# Fitting a nanobody to an acyl carrier protein

The surface covered by this nanobody is a patch of helices and connecting loops, where oily side chains lie among small polar and acidic ones. It belongs to an acyl carrier protein from Planctomycetota.

Target sequence: MEDNVSIKQRIRGYIKDNVLLGDGDIPDEDTSFTETGILDSTGFLGLITFVETEFGIEISDDELDPENLETLSKISAFIQRKLEEKETTRKAS

Starting nanobody: QVQLVESGGGLVQAGGSLRLSCAASGFILFLATVHWYRQAPGKEREWVAAIEVFGGGTHYADSVKGRFTISRDNAKNTVYLQMNSLKPEDTAVYYCNVELLTKTGTTEDYWGQGTQVTVSA

This is the structural model for those sequences.
Amino acid sequence: MEDNVSIKQRIRGYIKDNVLLGDGDIPDEDTSFTETGILDSTGFLGLITFVETEFGIEISDDELDPENLETLSKISAFIQRKLEEKETTRKAS
Amino acid sequence: QVQLVESGGGLVQAGGSLRLSCAASGFILFLATVHWYRQAPGKEREWVAAIEVFGGGTHYADSVKGRFTISRDNAKNTVYLQMNSLKPEDTAVYYCNVELLTKTGTTEDYWGQGTQVTVSA
């Protein structure tokens, strides 16, 4: 079950363990990763790789957009949309 | 097609201001480090300023510190160079250079065609 709360929790866990290394607080879900400096470019690409692997989705270069990815809320909604697209395409094939 | 287009150049009196724009089409600047370079006639191209990805840092050549400010507007897919207190020695063609970080961690390099800035005494 891939609801928005579950997606957020998995991303929070990744950031805590791999970006913050257990040090510091996870940001509020509407706080920009980029404006606060929580993720640098390497950290952000790591997050993208984690998301693709963890959720089995593909994020194209033209989807690397702050409207899709810059906050926990935005990235969770984006992932949910990609999972719904994946399920729709699979059933139609 | 991928393009970088500089604009905002022109003729200005010393002490004046201009804002240059570097607008991208065909790709998104979200994962880009953007540089401004300039080249005066008969001189080698000179680095001016840079803004790192995510607005994580700005850097300036000593000759422009305190006068020039580089900034990014992701919603407009554009980087700006605000040039204040312009001097005749700032006269040059200004070029935008983009180092775009790809999803696989490699970089792609793009250059604009340049915009002329002329500062009269």

Every structure and binding effect described here was computed, and none was measured. A script chose the swaps and applied each round's set to the incumbent, the best design so far. Residues are numbered sequentially along each chain, without an antibody numbering scheme.

## Round 1: F30→A and L101→F

In the binder's CDR1 loop, F30 lay against target T34, F44 and L64 through P66, while L101 in CDR3 touched target S41 and L45. The variant was a poorer predicted binder and could not be placed reliably. Losing the broad ring at 30 may have hurt, though extra bulk at 101 could have too.

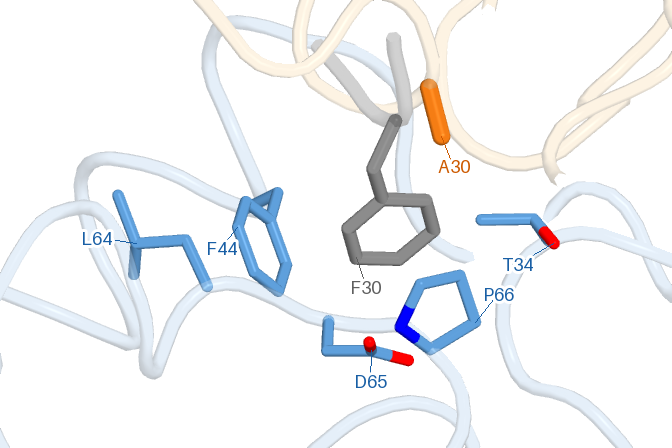
F30→A beside target T34, F44 and P66, with the old side chain gray, the new one orange and target residues blue. Throughout, dashed lines are the polar contacts of just the one model drawn; the description keeps to bonds found in a majority of the models.

## Round 2: L31→A and T102→D

Binder L31 in CDR1 rested on target F44 and L64, and T102 in CDR3 grazed L45. These swaps gave a poorer predicted binder with an uncertain pose. Alanine offers less hydrophobic surface and aspartate adds negative charge near an acidic face, so either was a plausible cause.

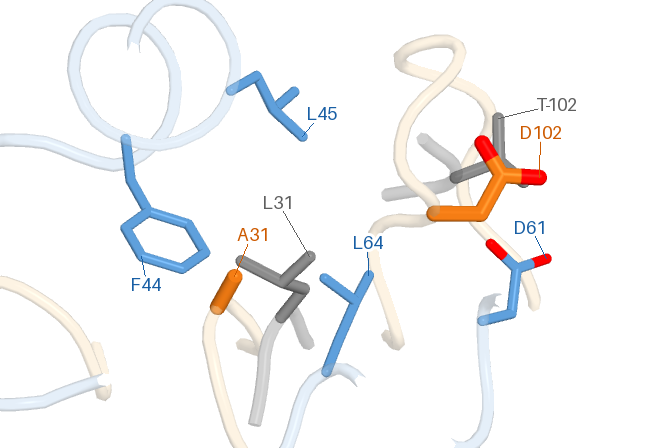
L31→A and T102→D with target F44, L45, D61 and L64.

## Round 3: G55→R

G55, in the binder's CDR2, had no steady contact with the target. Arginine made a better predicted binder, which became the incumbent.

R55 hydrogen-bonded to the backbone of target G37 and L39 and leaned on G37 and D40. Elsewhere, binder F54 gained target F33, while binder F30 lost L64 and D65. The benefit probably came from a side chain reaching a target loop that glycine could not.

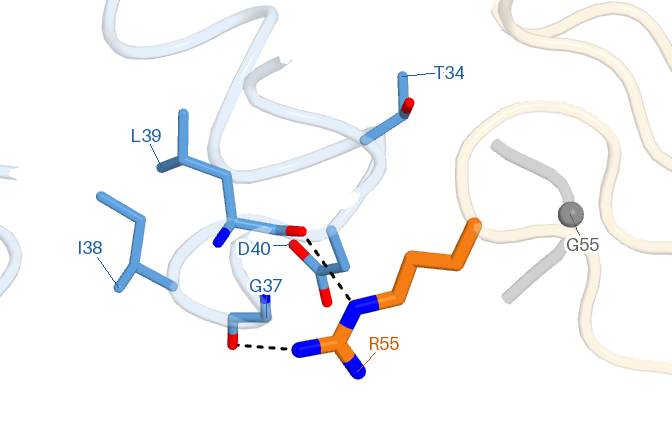
G55→R beside target G37, L39 and D40.

## Round 4: F30→M, L31→T and T102→N

Binder F30 now touched target T34, F44 and P66; L31 covered S41, F44, L45 and L64; and T102 brushed L45. The result was a poorer predicted binder.

M30 traded target T34 for D65, T31 lost F44 and L64, and N102 stayed peripheral. Thinner hydrophobic packing by CDR1 was a likely cause.

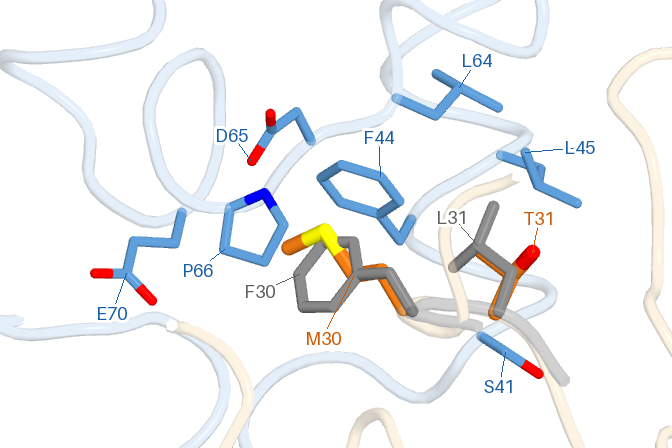
F30→M and L31→T with target F44, L45, L64 and P66.

## Round 5: L31→Y and T102→S

Binder L31 sat among target S41, F44, L45 and L64, with T102 at the edge of L45. This pair produced a far poorer predicted binder, lacking a dependable pose. Tyrosine may have been too large and polar for leucine's place, although serine's effect was not separated out.

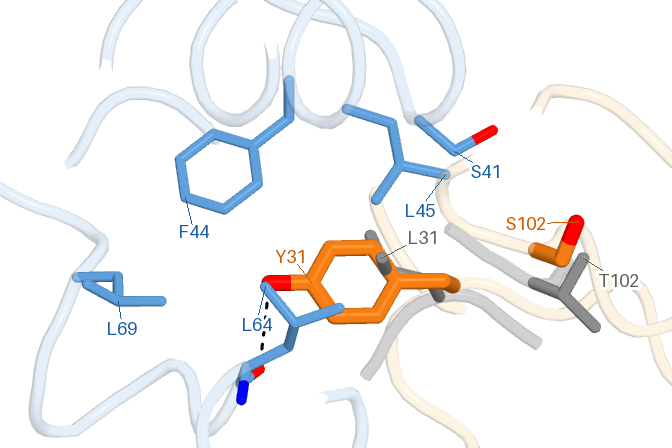
L31→Y and T102→S near target S41, F44, L45 and L64.

## Round 6: I28→F

The binder's I28, in CDR1, only skimmed target D61, D62 and L64 through P66. With phenylalanine there, the design was a poorer predicted binder.

F28 settled against target T34, F44, L64 through P66, L69 and E70, but the pose shifted. Binder F30 lost target P66, and binder F54 lost F33 and T34. The new ring seemed to win its place at the expense of existing packing.

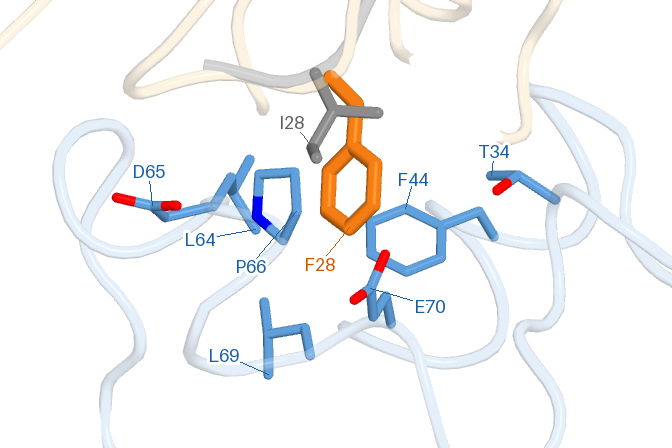
I28→F near target F44, P66 and L69, with the old binder laid onto the new pose.

## Round 7: L31→D, F54→Y and K103→L

Binder L31 occupied the oily patch around target F44. F54 in CDR2 met target F33, T34, L39, D40, S41 and F44. K103 in CDR3 formed a salt bridge with target E52 and a hydrogen bond to the I59 backbone.

A far poorer predicted binder emerged, with no trustworthy placement. Burying aspartate, adding a hydroxyl and removing the salt bridge could each have contributed.

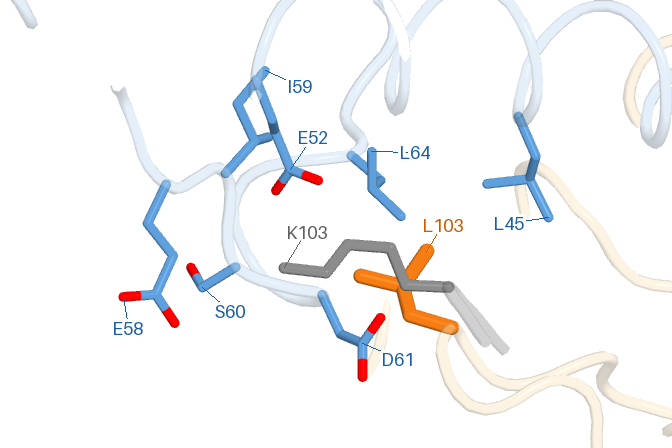
K103→L near target E52 and I59, with the variant laid onto the earlier design's pose.

## Round 8: R55→E and K103→F

Binder R55 bonded to the backbone of target G37 and L39, while K103 held E52 and I59. The variant was about as good a predicted binder as the incumbent, which stayed.

E55 hydrogen-bonded to target S41 but sat near the like charge of D40. F103 gave up the salt bridge and nestled against target L45, I48, I59, D61 and L64. Gains and losses may have cancelled.

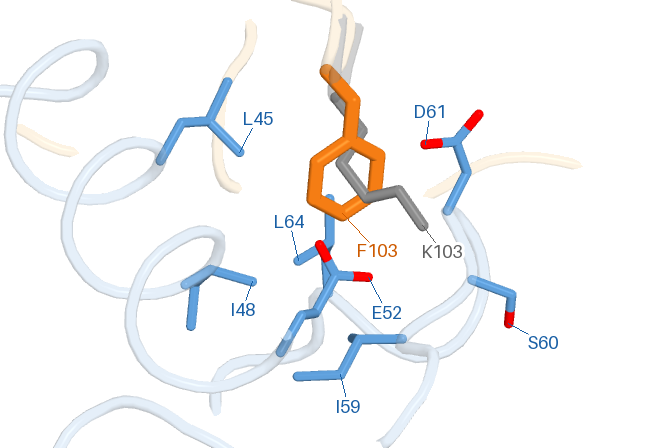
K103→F among target L45, I48, E52 and I59.

## Round 9: F30→W, R55→Q and T102→R

Binder F30 rested on target T34, F44 and P66, R55 gripped the loop around G37, and T102 grazed L45. Together the swaps made a far better predicted binder, and all were carried forward.

W30 kept the old ring's partners and added target L64, D65, L69 and E70. Q55 and R102 made only glancing contacts, and binder L31 lost target F44. Tryptophan's wider ring was the likeliest explanation, but no variant isolated it.

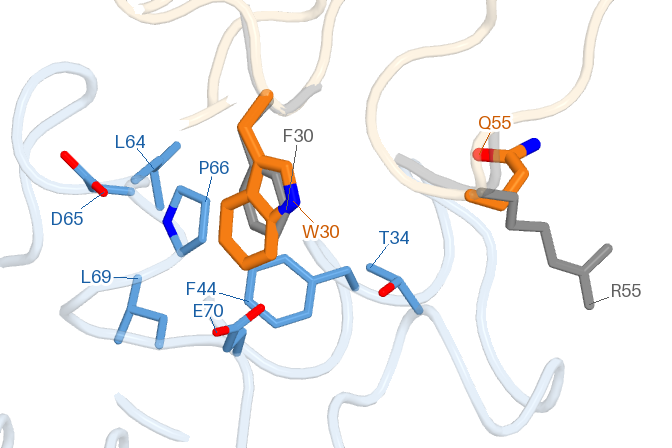
F30→W and R55→Q with target T34, F44, L64, P66 and L69.

## Round 10: L101→Y and R102→D

Binder L101 pressed against target S41 and L45, and R102 brushed L45 and D61. Replacing both left a far poorer predicted binder.

Y101 only skimmed target T42 and L45, while D102 remained near D61. Looser packing and repulsion between the acids were both plausible costs.

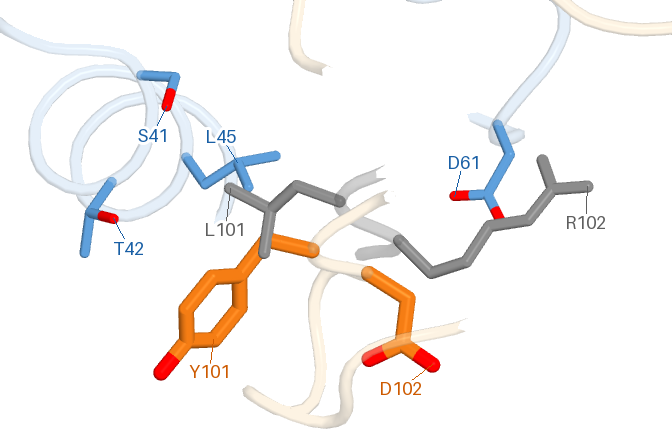
L101→Y and R102→D with target S41, T42, L45 and D61.

## Round 11: I28→F and A32→G

In the binder's CDR1, I28 touched target D62 and D65, and A32 had no steady partner. This design was a better predicted binder and took over as incumbent.

F28 lay along target L64, D65 and P66, while G32 made no steady contact. Binder W30 and framework R72 gained hydrogen bonds to the backbone of target L64 and T34, respectively. The same phenylalanine had hurt in round 6. Perhaps W30 now filled the spot it had invaded, or glycine let the loop adjust.

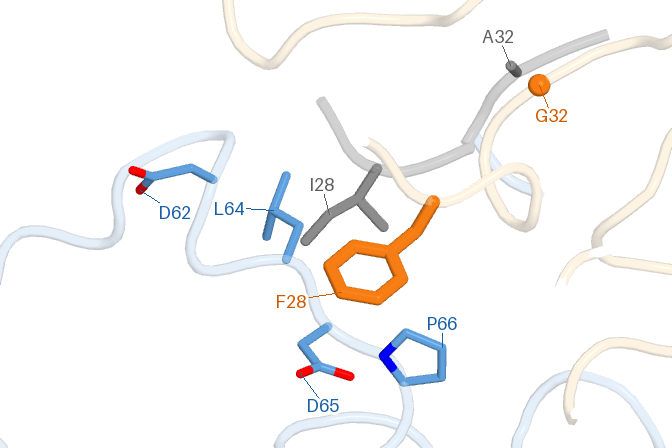
I28→F and A32→G with target D62, L64, D65 and P66.

## Round 12: F54→Y, L101→M and R102→G

Binder F54 sat among target F33, T34, L39, D40, S41 and F44; L101 touched S41, T42 and L45; and R102 met D61. The combination was a far poorer predicted binder whose pose was unresolved. Tyrosine's hydroxyl may have fitted badly, but the CDR3 swaps could share the blame.

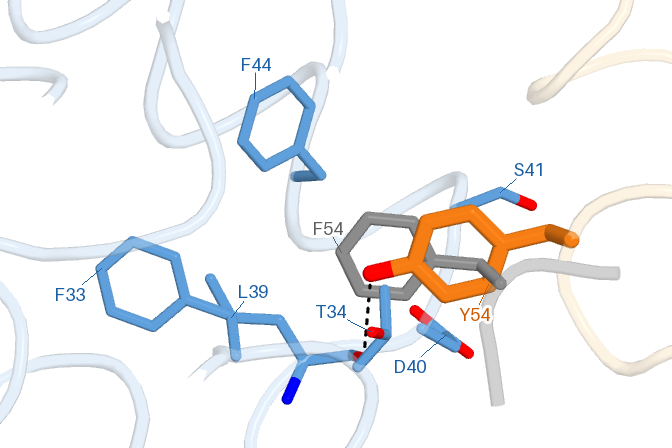
F54→Y among target F33, T34, L39 and F44.

## Round 13: F54→L and R102→K

Binder F54 filled the site by target F33, L39 and F44, and R102 leaned on D61. Out came a far poorer predicted binder.

L54 kept all the ring's partners except target S41, and K102 still touched D61. The contacts hardly explained so large a drop, though leucine may fill the site less fully than a flat ring.

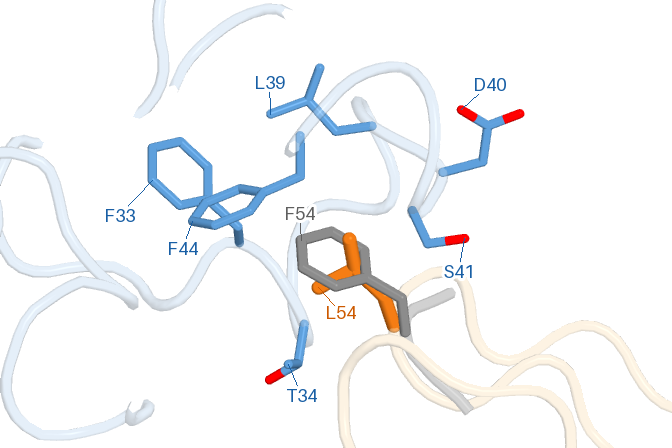
F54→L with target F33, L39, S41 and F44.

## Round 14: T107→V

T107, in the binder's CDR3, had no steady target contact. Valine made neither a clearly better nor a clearly poorer predicted binder and was not kept. It found no partner either, which probably explained the indifference.

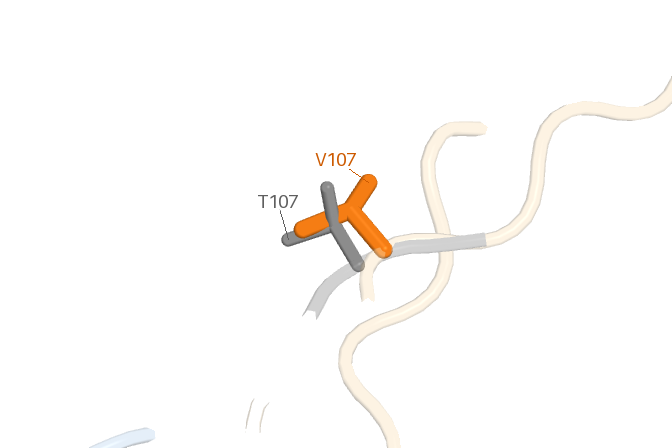
T107→V, with no target residue close enough to draw.

## Round 15: W30→I, L31→F and L101→I

Binder W30 stretched from target F44 to L69 and bonded to the L64 backbone, while binder L31 and L101 shared target S41 and L45. The swaps yielded a far poorer predicted binder with no reliable pose. All the replacements were hydrophobic, suggesting that shape, and perhaps tryptophan's hydrogen bond, mattered beyond oiliness.

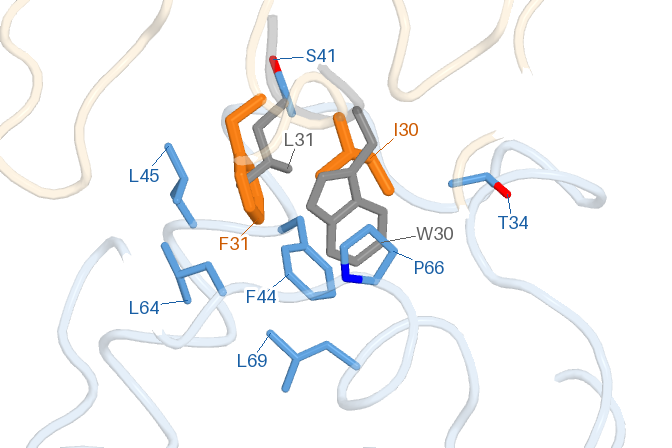
W30→I and L31→F with target F44, L45, L64 and L69.

## Round 16: F28→D and F54→Q

Binder F28 covered target L64 through P66, and F54 lay against F33, L39 and F44. This variant was a far poorer predicted binder and could not be positioned with confidence. Exchanging both rings for polar groups likely sacrificed packing, and target D65 may have repelled the aspartate.

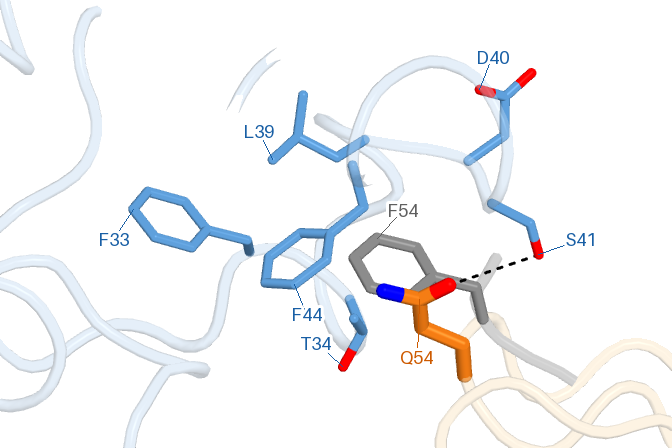
F54→Q beside target F33, L39, D40 and F44.

## Round 17: W30→Y, F54→Y and Q55→K

Binder W30 and F54 both contacted target T34 and F44, and Q55 rested on D40. The outcome was a far poorer predicted binder, its placement uncertain. Keeping both positions aromatic was apparently insufficient, although lysine's part remained unknown.

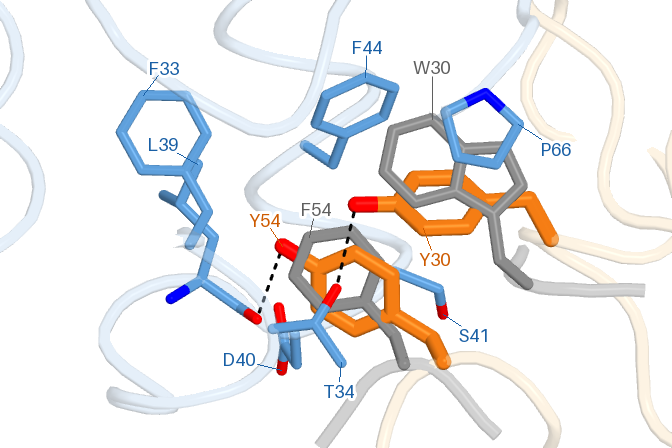
W30→Y and F54→Y with target F33, T34, F44 and P66.

## Round 18: F54→H

Binder F54 was surrounded by target F33, T34, L39, D40, S41 and F44. Histidine alone made a far poorer predicted binder.

H54 merely grazed target T34, and binder R72 lost its hydrogen bond there. This swap isolated position 54 and suggested that a smaller, more polar ring suited the site badly.

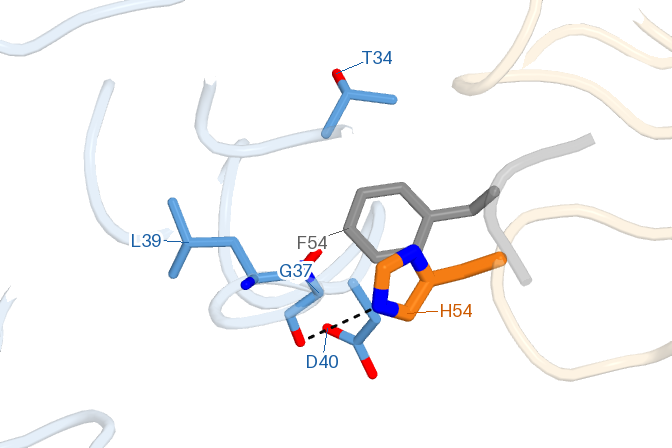
F54→H near target T34, L39 and D40, with the old binder laid onto the new pose.

## The final design: I28→F, F30→W, A32→G, G55→Q and T102→R

The round 11 design finished as the best. It was a far better predicted binder than the start, with a confidently modelled interface.

Final sequence: QVQLVESGGGLVQAGGSLRLSCAASGFFLWLGTVHWYRQAPGKEREWVAAIEVFQGGTHYADSVKGRFTISRDNAKNTVYLQMNSLKPEDTAVYYCNVELLRKTGTTEDYWGQGTQVTVSA

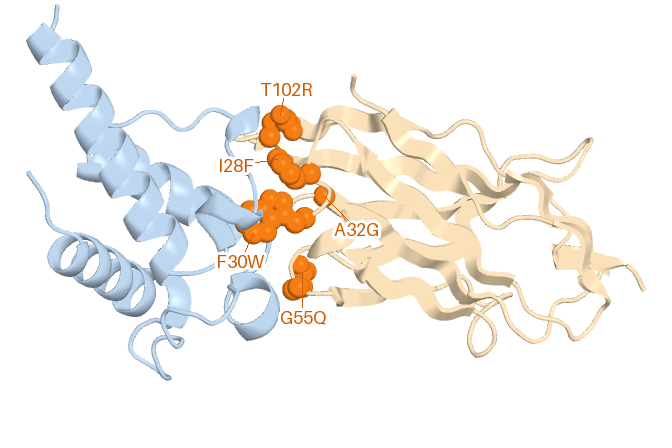
The final complex, with the target pale blue, the binder pale orange and side chains that differ from the start as orange spheres.

## What this target wants

The predictions favor closely fitted hydrophobic side chains around target F44, L45 and L64. The clearest case is phenylalanine at binder position 54, since every variant replacing it fared far worse. Tryptophan at 30 and leucines at 31 and 101 are also favored, though that evidence comes from combined swaps. Phenylalanine at 28 was favored only alongside W30 and G32.

The rim appears more flexible. Binder position 55 seems to benefit from a side chain reaching toward target D40. Binder K103 pairs with target E52, although a design with F103 and E55 did about as well as its parent.

The predictions argue against shrinking the core side chains, making them polar, or putting aromatic rings in place of the two leucines. Every variant with aspartate at binder position 28, 31 or 102 also lost ground, always with other swaps present.